Mutating a nanobody against a bacterial DUF2442 domain-containing protein

Target sequence: MLISVKDVKPLKNYELLLSFDNCEMRIFDMKPYLNKGIYKELKDVTLFESVKVSFDSIEWKNHIDIDPEFLYFKSKPYLI

Starting nanobody, numbered sequentially along the chain: QVQLVESGGGLVQAGGSLRLSCAASGFTSRDYVLYWYRQAPGKEREWVAAISPDTGNTEYADSVKGRFTISRDNAKNTVYLQMNSLKPEDTAVYYCYVFDLNRYWGQGTQVTVSA

This is the structural model for those sequences.
Amino acid sequence: MLISVKDVKPLKNYELLLSFDNCEMRIFDMKPYLNKGIYKELKDVTLFESVKVSFDSIEWKNHIDIDPEFLYFKSKPYLI
Amino acid sequence: QVQLVESGGGLVQAGGSLRLSCAASGFTSRDYVLYWYRQAPGKEREWVAAISPDTGNTEYADSVKGRFTISRDNAKNTVYLQMNSLKPEDTAVYYCYVFDLNRYWGQGTQVTVSA
């Protein structure tokens, strides 16, 4: 099943709270990727917090995006 | 260095079968989704199938459901696309694709289905 992101909320410490179309909520930690290529720009907290849902995934104001399956498989379950 | 290498393409008559392989090397883990895409002459590249890294969960485009099966051999770092009941409209170059912060494409393998 191709997974889609339905909602994203930027959290502290470069984490993202993600809701997926399979009804799961997950926490994605961006920190391991902040030293890699264009993702270095996301160290700017204002830019990091600009994240929004775009098509089936997420996008920041500078048009950086991430495939939704990467977000899903690299995240961990969010337990309320 | 990361490499994706497709093989197994060829000429086949309608109704026949082919099995494509995508050998992946240079990745630091097997923790990636692998996709098959295809591109027919004069058309945009379209998604065909995907397989998850951990459970082997699979997804298919509607146009190939029931005819194509994607599978994964983690010991060989190889993903397969079994194509059955082939139709002339399946004629395309088939590519494997991985996103791991970079977008990696294979070179493609030609599949030609004759009437």

Nothing here was tested in an assay, and all structures and effects on binding are a model's predictions.

1. For L101K, the model predicts impaired binding. The nanobody's Leu101, in CDR3, rests against Tyr33, Lys36, Tyr39 and Phe70 of the target, whereas the lysine variant cannot be placed reliably. A positive charge is probably ill suited to an aromatic patch that already has a lysine beside it. The starting design remains the current lead.

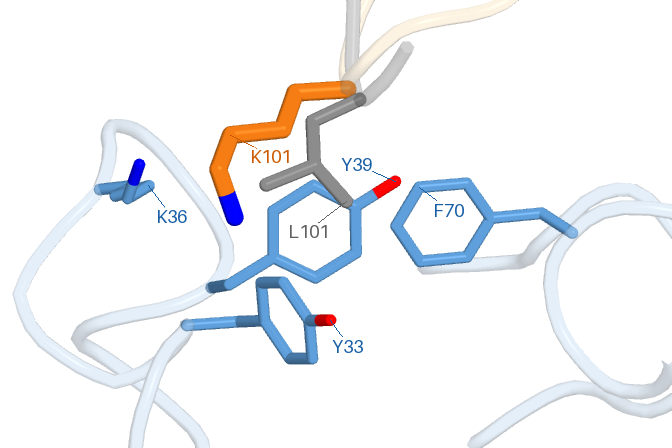
L101K laid onto the earlier pose, with the old side chain gray, the new one orange, and target residues Tyr33, Lys36, Tyr39 and Phe70 blue. Throughout, dashed lines are the polar contacts of just the one model drawn; the description keeps to bonds found in a majority of the models.

2. If F99L is engineered into the current lead, the target is expected to find it a looser partner. Phe99, also in CDR3, lies against the target's Ile66, Asp67 and Phe70. With leucine, no dependable binding arrangement emerges. Leucine is hydrophobic too, so the size and flat face of the ring may be what matter.

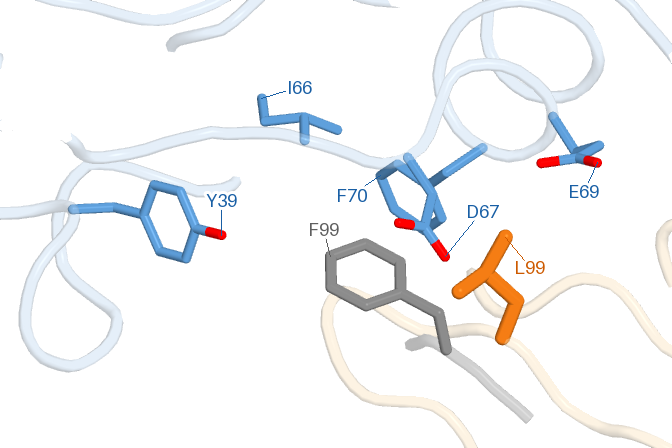
F99L beside target residues Ile66, Asp67 and Phe70.

3. Next comes Y97Q/F99L/L101Y, and predicted binding worsens. This candidate changes three CDR3 contact residues at once: Tyr97, which hydrogen-bonds to the target's Asp67, and the two hydrophobic side chains flanking its Phe70. The complex is too uncertain to interpret, and since F99L is unfavorable alone, little can be learned about the other two mutations.

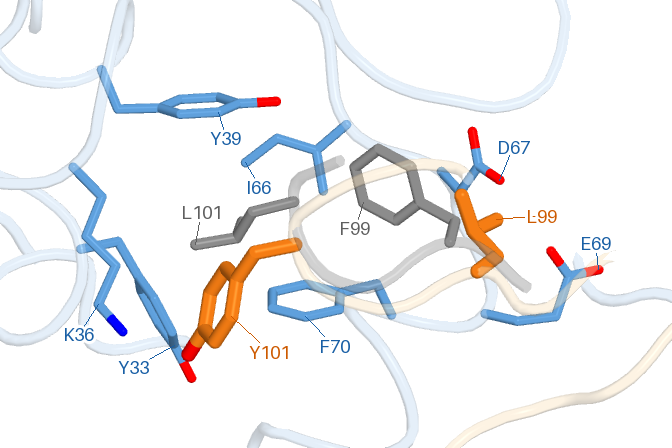
F99L and L101Y laid onto the earlier pose, near target residues Tyr33, Tyr39, Ile66 and Phe70.

4. The computed verdict on I51L/S52A is a greatly improved binder. In CDR2, Ala52 packs against the target's Phe73 as serine did, and Leu51 grazes that ring, where isoleucine had no stable contact. The nanobody also repositions: Pro53 leaves Phe73, Ala50 meets it, Val33 reaches the target's Phe70, and Asp54 forms a salt bridge with its Lys74. The new fit may explain the gain, though neither mutation can be credited separately. This candidate becomes the current lead.

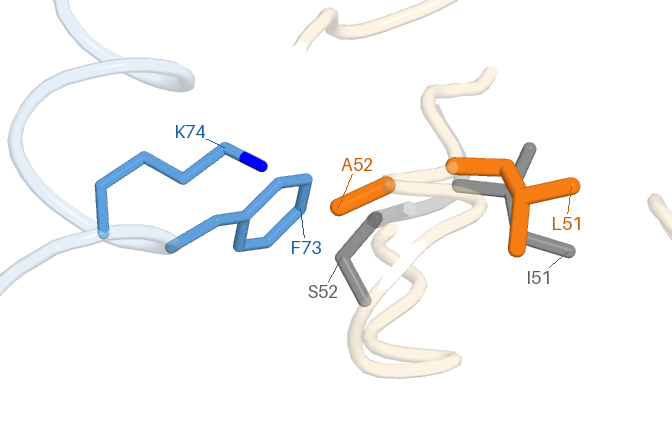
S52A and I51L near target residues Phe73 and Lys74, with the old binder laid onto the new pose.

5. For Y32A, the model returns improved binding. This CDR1 tyrosine only brushes the target's Phe70 and Lys74, so little is given up directly. With alanine there, the nanobody's Asp31 trades its salt bridge to Lys74 for a backbone hydrogen bond. Its Ala50 takes over from Val33 against the target's Glu69, and its Glu59 packs on the target's Met1. Removing a bulky, underused ring perhaps lets the neighbors settle. Y32A is carried forward.

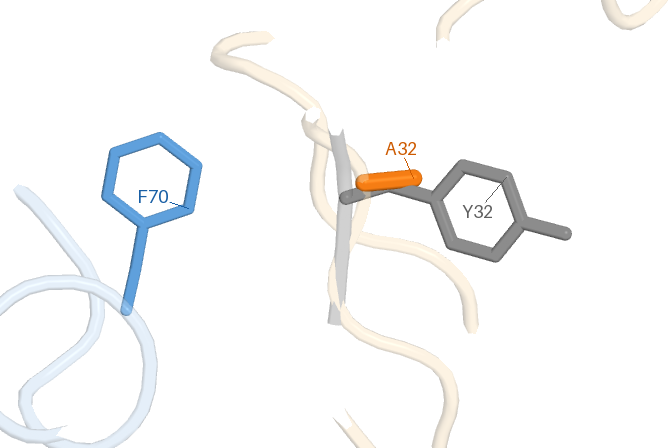
Y32A near target residue Phe70.

6. With E59D built in, the nanobody is predicted to be a much looser partner. Glu59, in CDR2, hydrogen-bonds to the backbone of the target's Met1 and lies along Met1, Ile3 and Phe73. Aspartate touches only Leu2. The charge is the same, so the loss may reflect having less nonpolar side chain to lay against this hydrophobic surface.

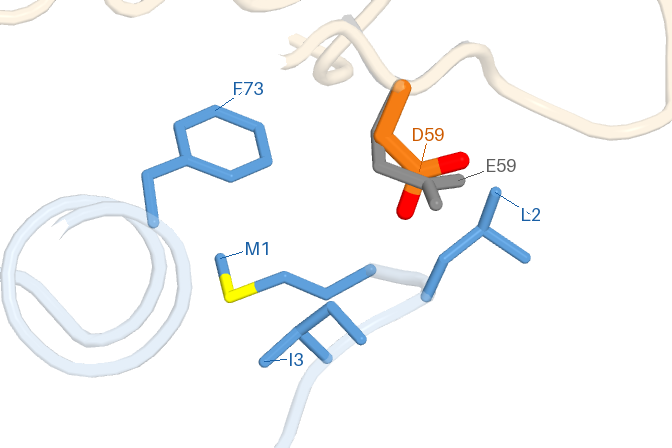
E59D with target residues Met1, Leu2, Ile3 and Phe73.

7. Turning to S29E/T58I/F99H, modelled binding worsens sharply. Ser29 in CDR1 and Thr58 in CDR2 make only marginal contacts, and their replacements make no stable ones. The smaller, more polar His99 keeps the target's Asp67 and Phe70 but loses Ile66. The nanobody shifts, gaining some CDR1 contacts while breaking its Asp31 salt bridge to Lys36 and its Tyr35 hydrogen bond to Glu69. Position 99 is a plausible culprit, but is not isolated here.

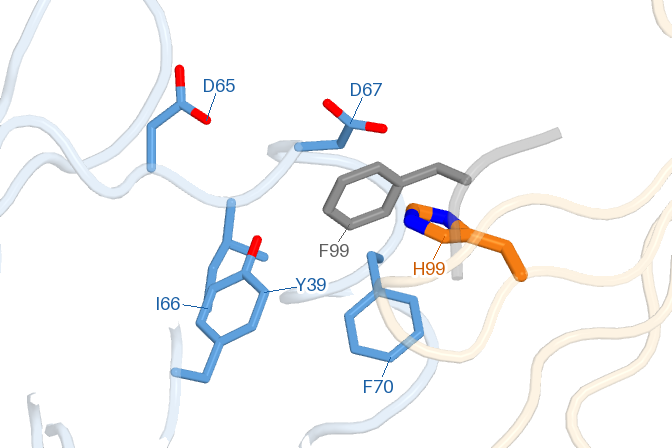
F99H beside target residues Ile66, Asp67 and Phe70.

8. The A52D/L101G candidate is judged an impaired binder by the model. Asp52 stays on the target's Phe73 and adds a salt bridge to Lys74, which also picks up new hydrogen bonds from the CDR1 backbone. Gly101, lacking a side chain, loses the target's Tyr33 and Phe70 and scarcely reaches Lys36 and Tyr39. The nanobody's Tyr35 also loses its bond to Glu69. The emptied aromatic patch may outweigh the new charge pair.

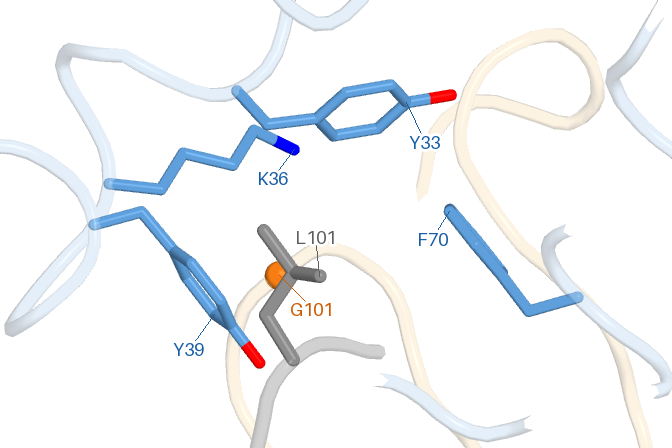
L101G facing target residues Tyr33, Lys36, Tyr39 and Phe70.

9. The prediction for L51I/L101G is severely impaired binding. This candidate restores the original isoleucine in CDR2 and again strips away the Leu101 side chain, and the model finds no convincing way to dock it. Leu51 has little direct contact to lose, so the missing CDR3 packing is the more obvious suspect, though an effect on CDR2 shape is possible.

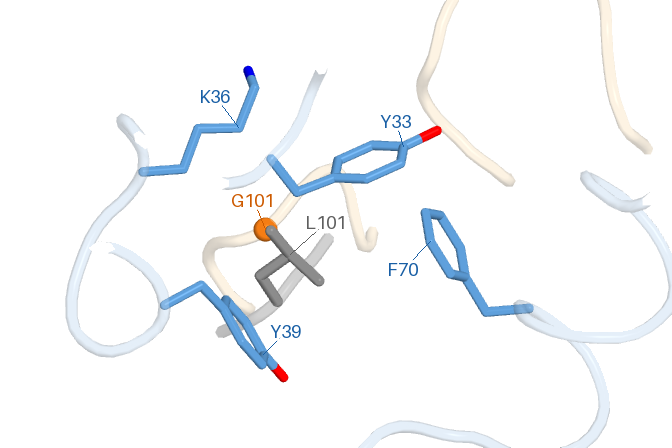
L101G with target residues Tyr33, Lys36, Tyr39 and Phe70.

10. Introducing Y35Q is expected to loosen the nanobody's hold. Tyr35, in CDR1, both packs against the target's Glu69 and hydrogen-bonds to it, while glutamine keeps only the packing. Farther off, Ala50 leaves Glu69, and Glu59 loses the target's Ile3 and its bond to the Met1 backbone. The cost may come from these knock-on losses as much as from the local one.

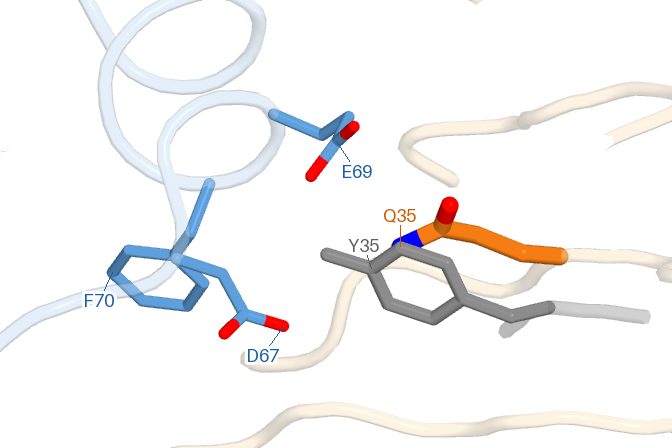
Y35Q near target residues Asp67, Glu69 and Phe70.

11. In the case of L101V, predicted binding falls steeply. Valine still touches the target's Lys36 and Tyr39 but no longer reaches Tyr33 or Phe70. Hydrophobic character alone appears insufficient here: a side chain one carbon smaller than leucine leaves part of the aromatic patch uncovered.

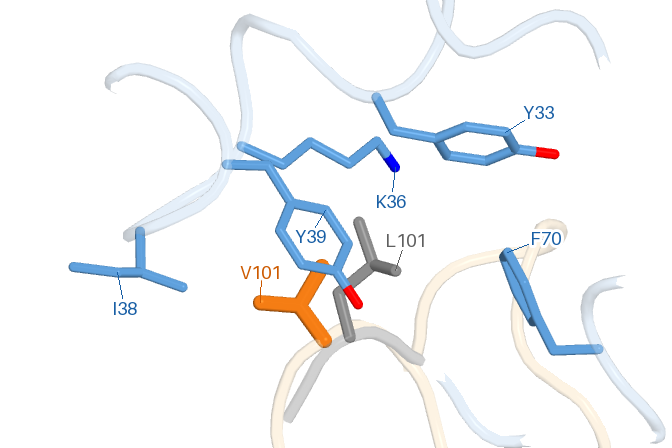
L101V among target residues Tyr33, Lys36, Tyr39 and Phe70.

12. For Y35N/A52D/E59L, the computed verdict is an improved binder. Leu59 gives up the target's Met1 but packs against Ile3, Tyr72 and Phe73, a natural setting for a nonpolar side chain. Asp52 keeps Phe73 and pairs with Lys74, whose backbone hydrogen-bond partner switches from the nanobody's Asp31 to Ala32. Asn35 hardly touches Glu69, but the nanobody's Val33 and Trp47 now pack there. Individual contributions cannot be separated, and all three mutations enter the current lead.

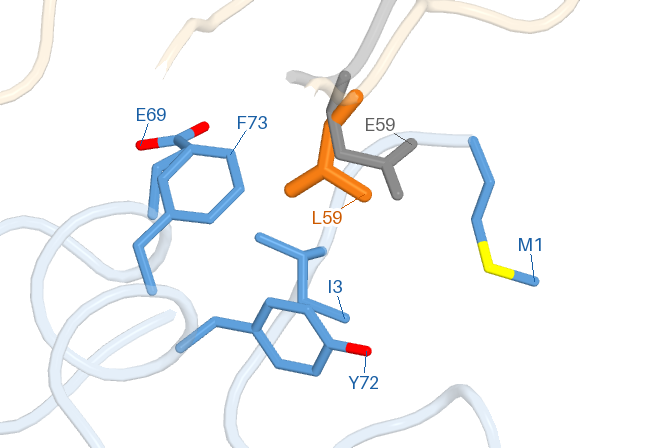
E59L with target residues Met1, Ile3, Tyr72 and Phe73.

13. The model reports much poorer binding for Y97Q/F99L/L101I. Gln97 loses the hydrogen bond to the target's Asp67, and Leu99 trades Ile66 for Glu69. Ile101 keeps all of leucine's partners, adding Ile66 and a backbone hydrogen bond to Tyr39. Elsewhere, the nanobody's Asn35 gains a bond to Glu69, but Val33 and Trp47 leave that residue and Asp31 loses its salt bridge to Lys36. Extra contacts at position 101 apparently cannot offset the losses.

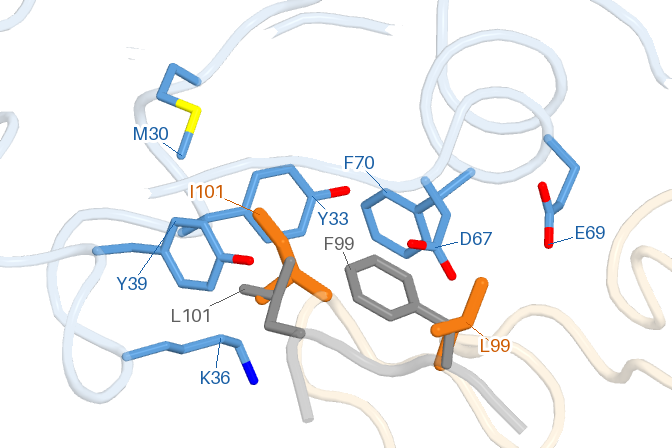
L101I and F99L near target residues Tyr33, Lys36, Tyr39, Asp67, Glu69 and Phe70.

14. If A50Y/L51M is introduced, the target is predicted to find a far looser partner. Tyr50 retains alanine's contacts with the target's Glu69 and Phe73 and extends to Ile3, while Met51 makes no lasting contact. However, the nanobody's Leu59 loses Tyr72 and its framework Asp62 lets go of Met1. A large ring in an alanine-sized space may wedge this edge of the interface apart.

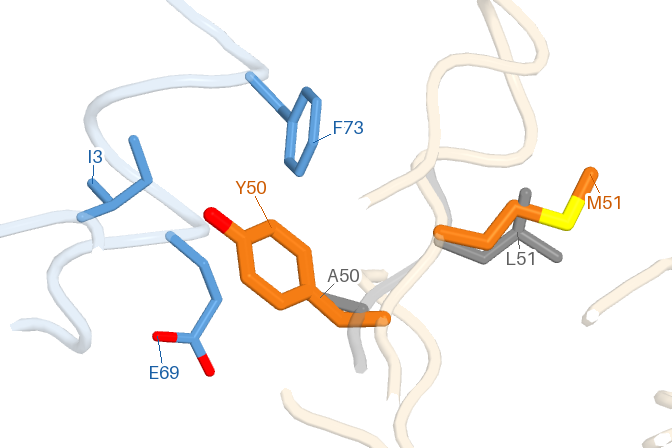
A50Y and L51M near target residues Ile3, Glu69 and Phe73.

15. With D52T/D54E/F99L, computed binding drops markedly. In the current lead, both CDR2 aspartates form salt bridges with the target's Lys74. This candidate removes one charge, lengthens the other side chain and repeats the unfavorable leucine at position 99. No trustworthy complex results, so the blame cannot be divided.

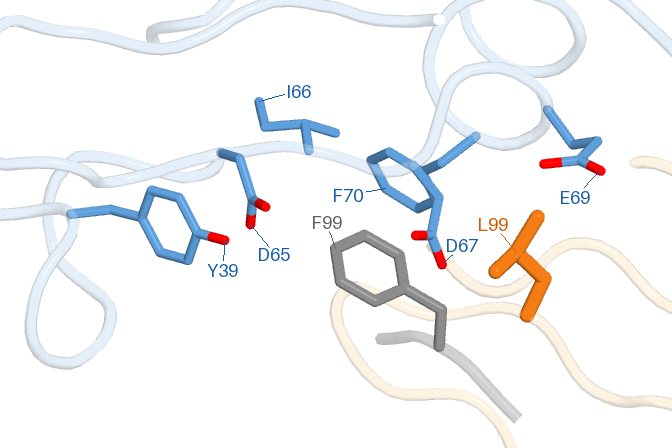
F99L alongside target residues Ile66, Asp67, Glu69 and Phe70.

16. The A50F/L51W/D52V variant is predicted to be a greatly impaired binder. Phe50 reaches only the partners alanine already has, Trp51 finds no steady partner, and Val52 stays on the target's Phe73 without the salt bridge. In CDR1, Ala32 loses its backbone bond to Lys74, and Val33 comes away from Glu69 and Phe73. Added bulk in CDR2 may be displacing the neighboring loop.

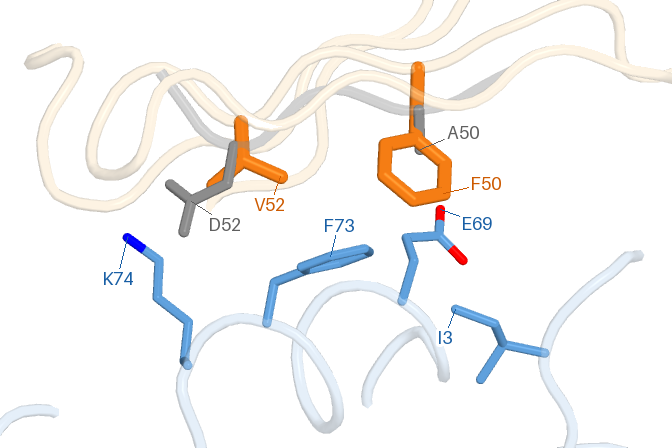
A50F and D52V with target residues Glu69, Phe73 and Lys74.

17. For L51I/L59E/F99Y, the model indicates weaker binding. Tyr99 preserves phenylalanine's contacts and adds a hydrogen bond to the backbone of the target's Asp67. The two CDR2 reversions shed contacts, however: Ile51 no longer grazes Phe73, and Glu59 keeps Tyr72 and Phe73 but loses Ile3. The nanobody's Ala50 and Asp62 also lose packing. The reversions could account for the decline, leaving the value of tyrosine unresolved.

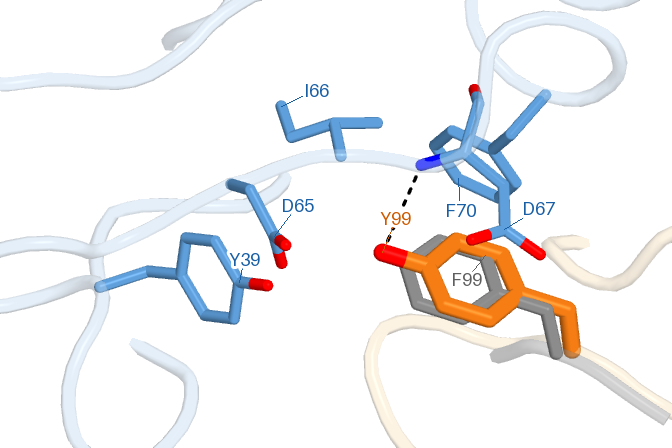
F99Y beside target residues Ile66, Asp67 and Phe70.

18. Placing D52K in the current lead is expected to make it a much looser partner. Lysine still lies against the target's Phe73, but a salt bridge to Lys74 is replaced by two positive charges close together. The nanobody's Asp31 now pairs with Lys74, while Ala32 loses its bond there and Val33 leaves Glu69. Repulsion, together with the lost attraction, is the likely cause.

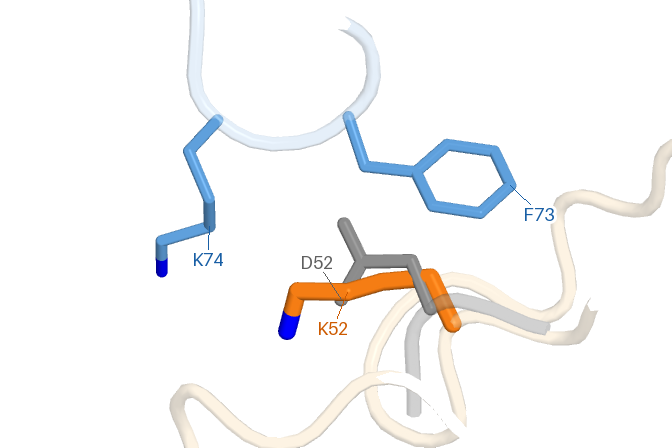
D52K next to target residues Phe73 and Lys74.

19. As for D52E/T58I/F99G, predicted binding worsens greatly. Glu52 keeps the negative charge on a longer side chain, and Thr58 has only a glancing contact to lose. Gly99 removes the entire ring that covers the target's Ile66, Asp67 and Phe70. That deletion seems the likeliest cause, but the model offers no reliable placement from which to check.

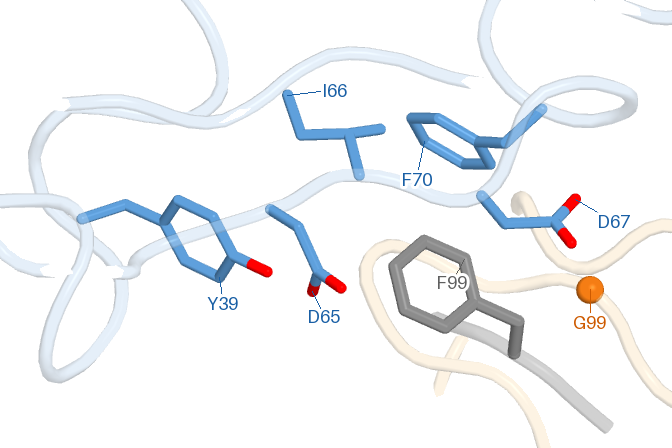
F99G facing target residues Ile66, Asp67 and Phe70.

The best design overall is candidate 12, which differs from the start by Y32A/Y35N/I51L/S52D/E59L. It is predicted to bind far better than the starting nanobody, with a confidently modelled interface.

Final sequence: QVQLVESGGGLVQAGGSLRLSCAASGFTSRDAVLNWYRQAPGKEREWVAALDPDTGNTLYADSVKGRFTISRDNAKNTVYLQMNSLKPEDTAVYYCYVFDLNRYWGQGTQVTVSA

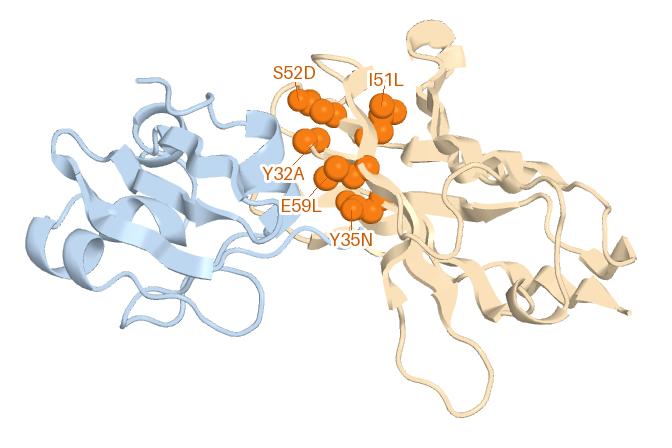
The whole final complex, with the target pale blue, the nanobody pale orange and the side chains that differ from the start shown as orange spheres.

The predictions favor a binder that covers two hydrophobic patches on this target and complements the charges around them. At the first patch, CDR3 supplies Phe99 against the target's Ile66 and Phe70, and Leu101 against Tyr33, Lys36, Tyr39 and Phe70. Beside them, the nanobody's Tyr97 hydrogen-bonds to Asp67 and its Arg103 pairs with Asp65 and Asp67. At the second patch, the target's Phe73 is met by the nanobody's compact Val33 and Ala50 and by nonpolar Leu59, which also covers Ile3 and Tyr72.

Among the charged sites, the target's Lys74 suits the nanobody's acidic Asp52 and Asp54 and its CDR1 backbone, while Lys36 pairs with Asp31. Framework residues Trp47, Tyr60 and Asp62 hold the target's N-terminus. Alanine is preferred to tyrosine at nanobody position 32, and Leu51 and Asn35 belong to favored combinations without being tested alone.

The predictions argue against shrinking position 99 or 101, putting lysine at 52 or 101, or using aspartate at 59. Large aromatic residues at position 50 also fare poorly, though they appear only alongside other mutations.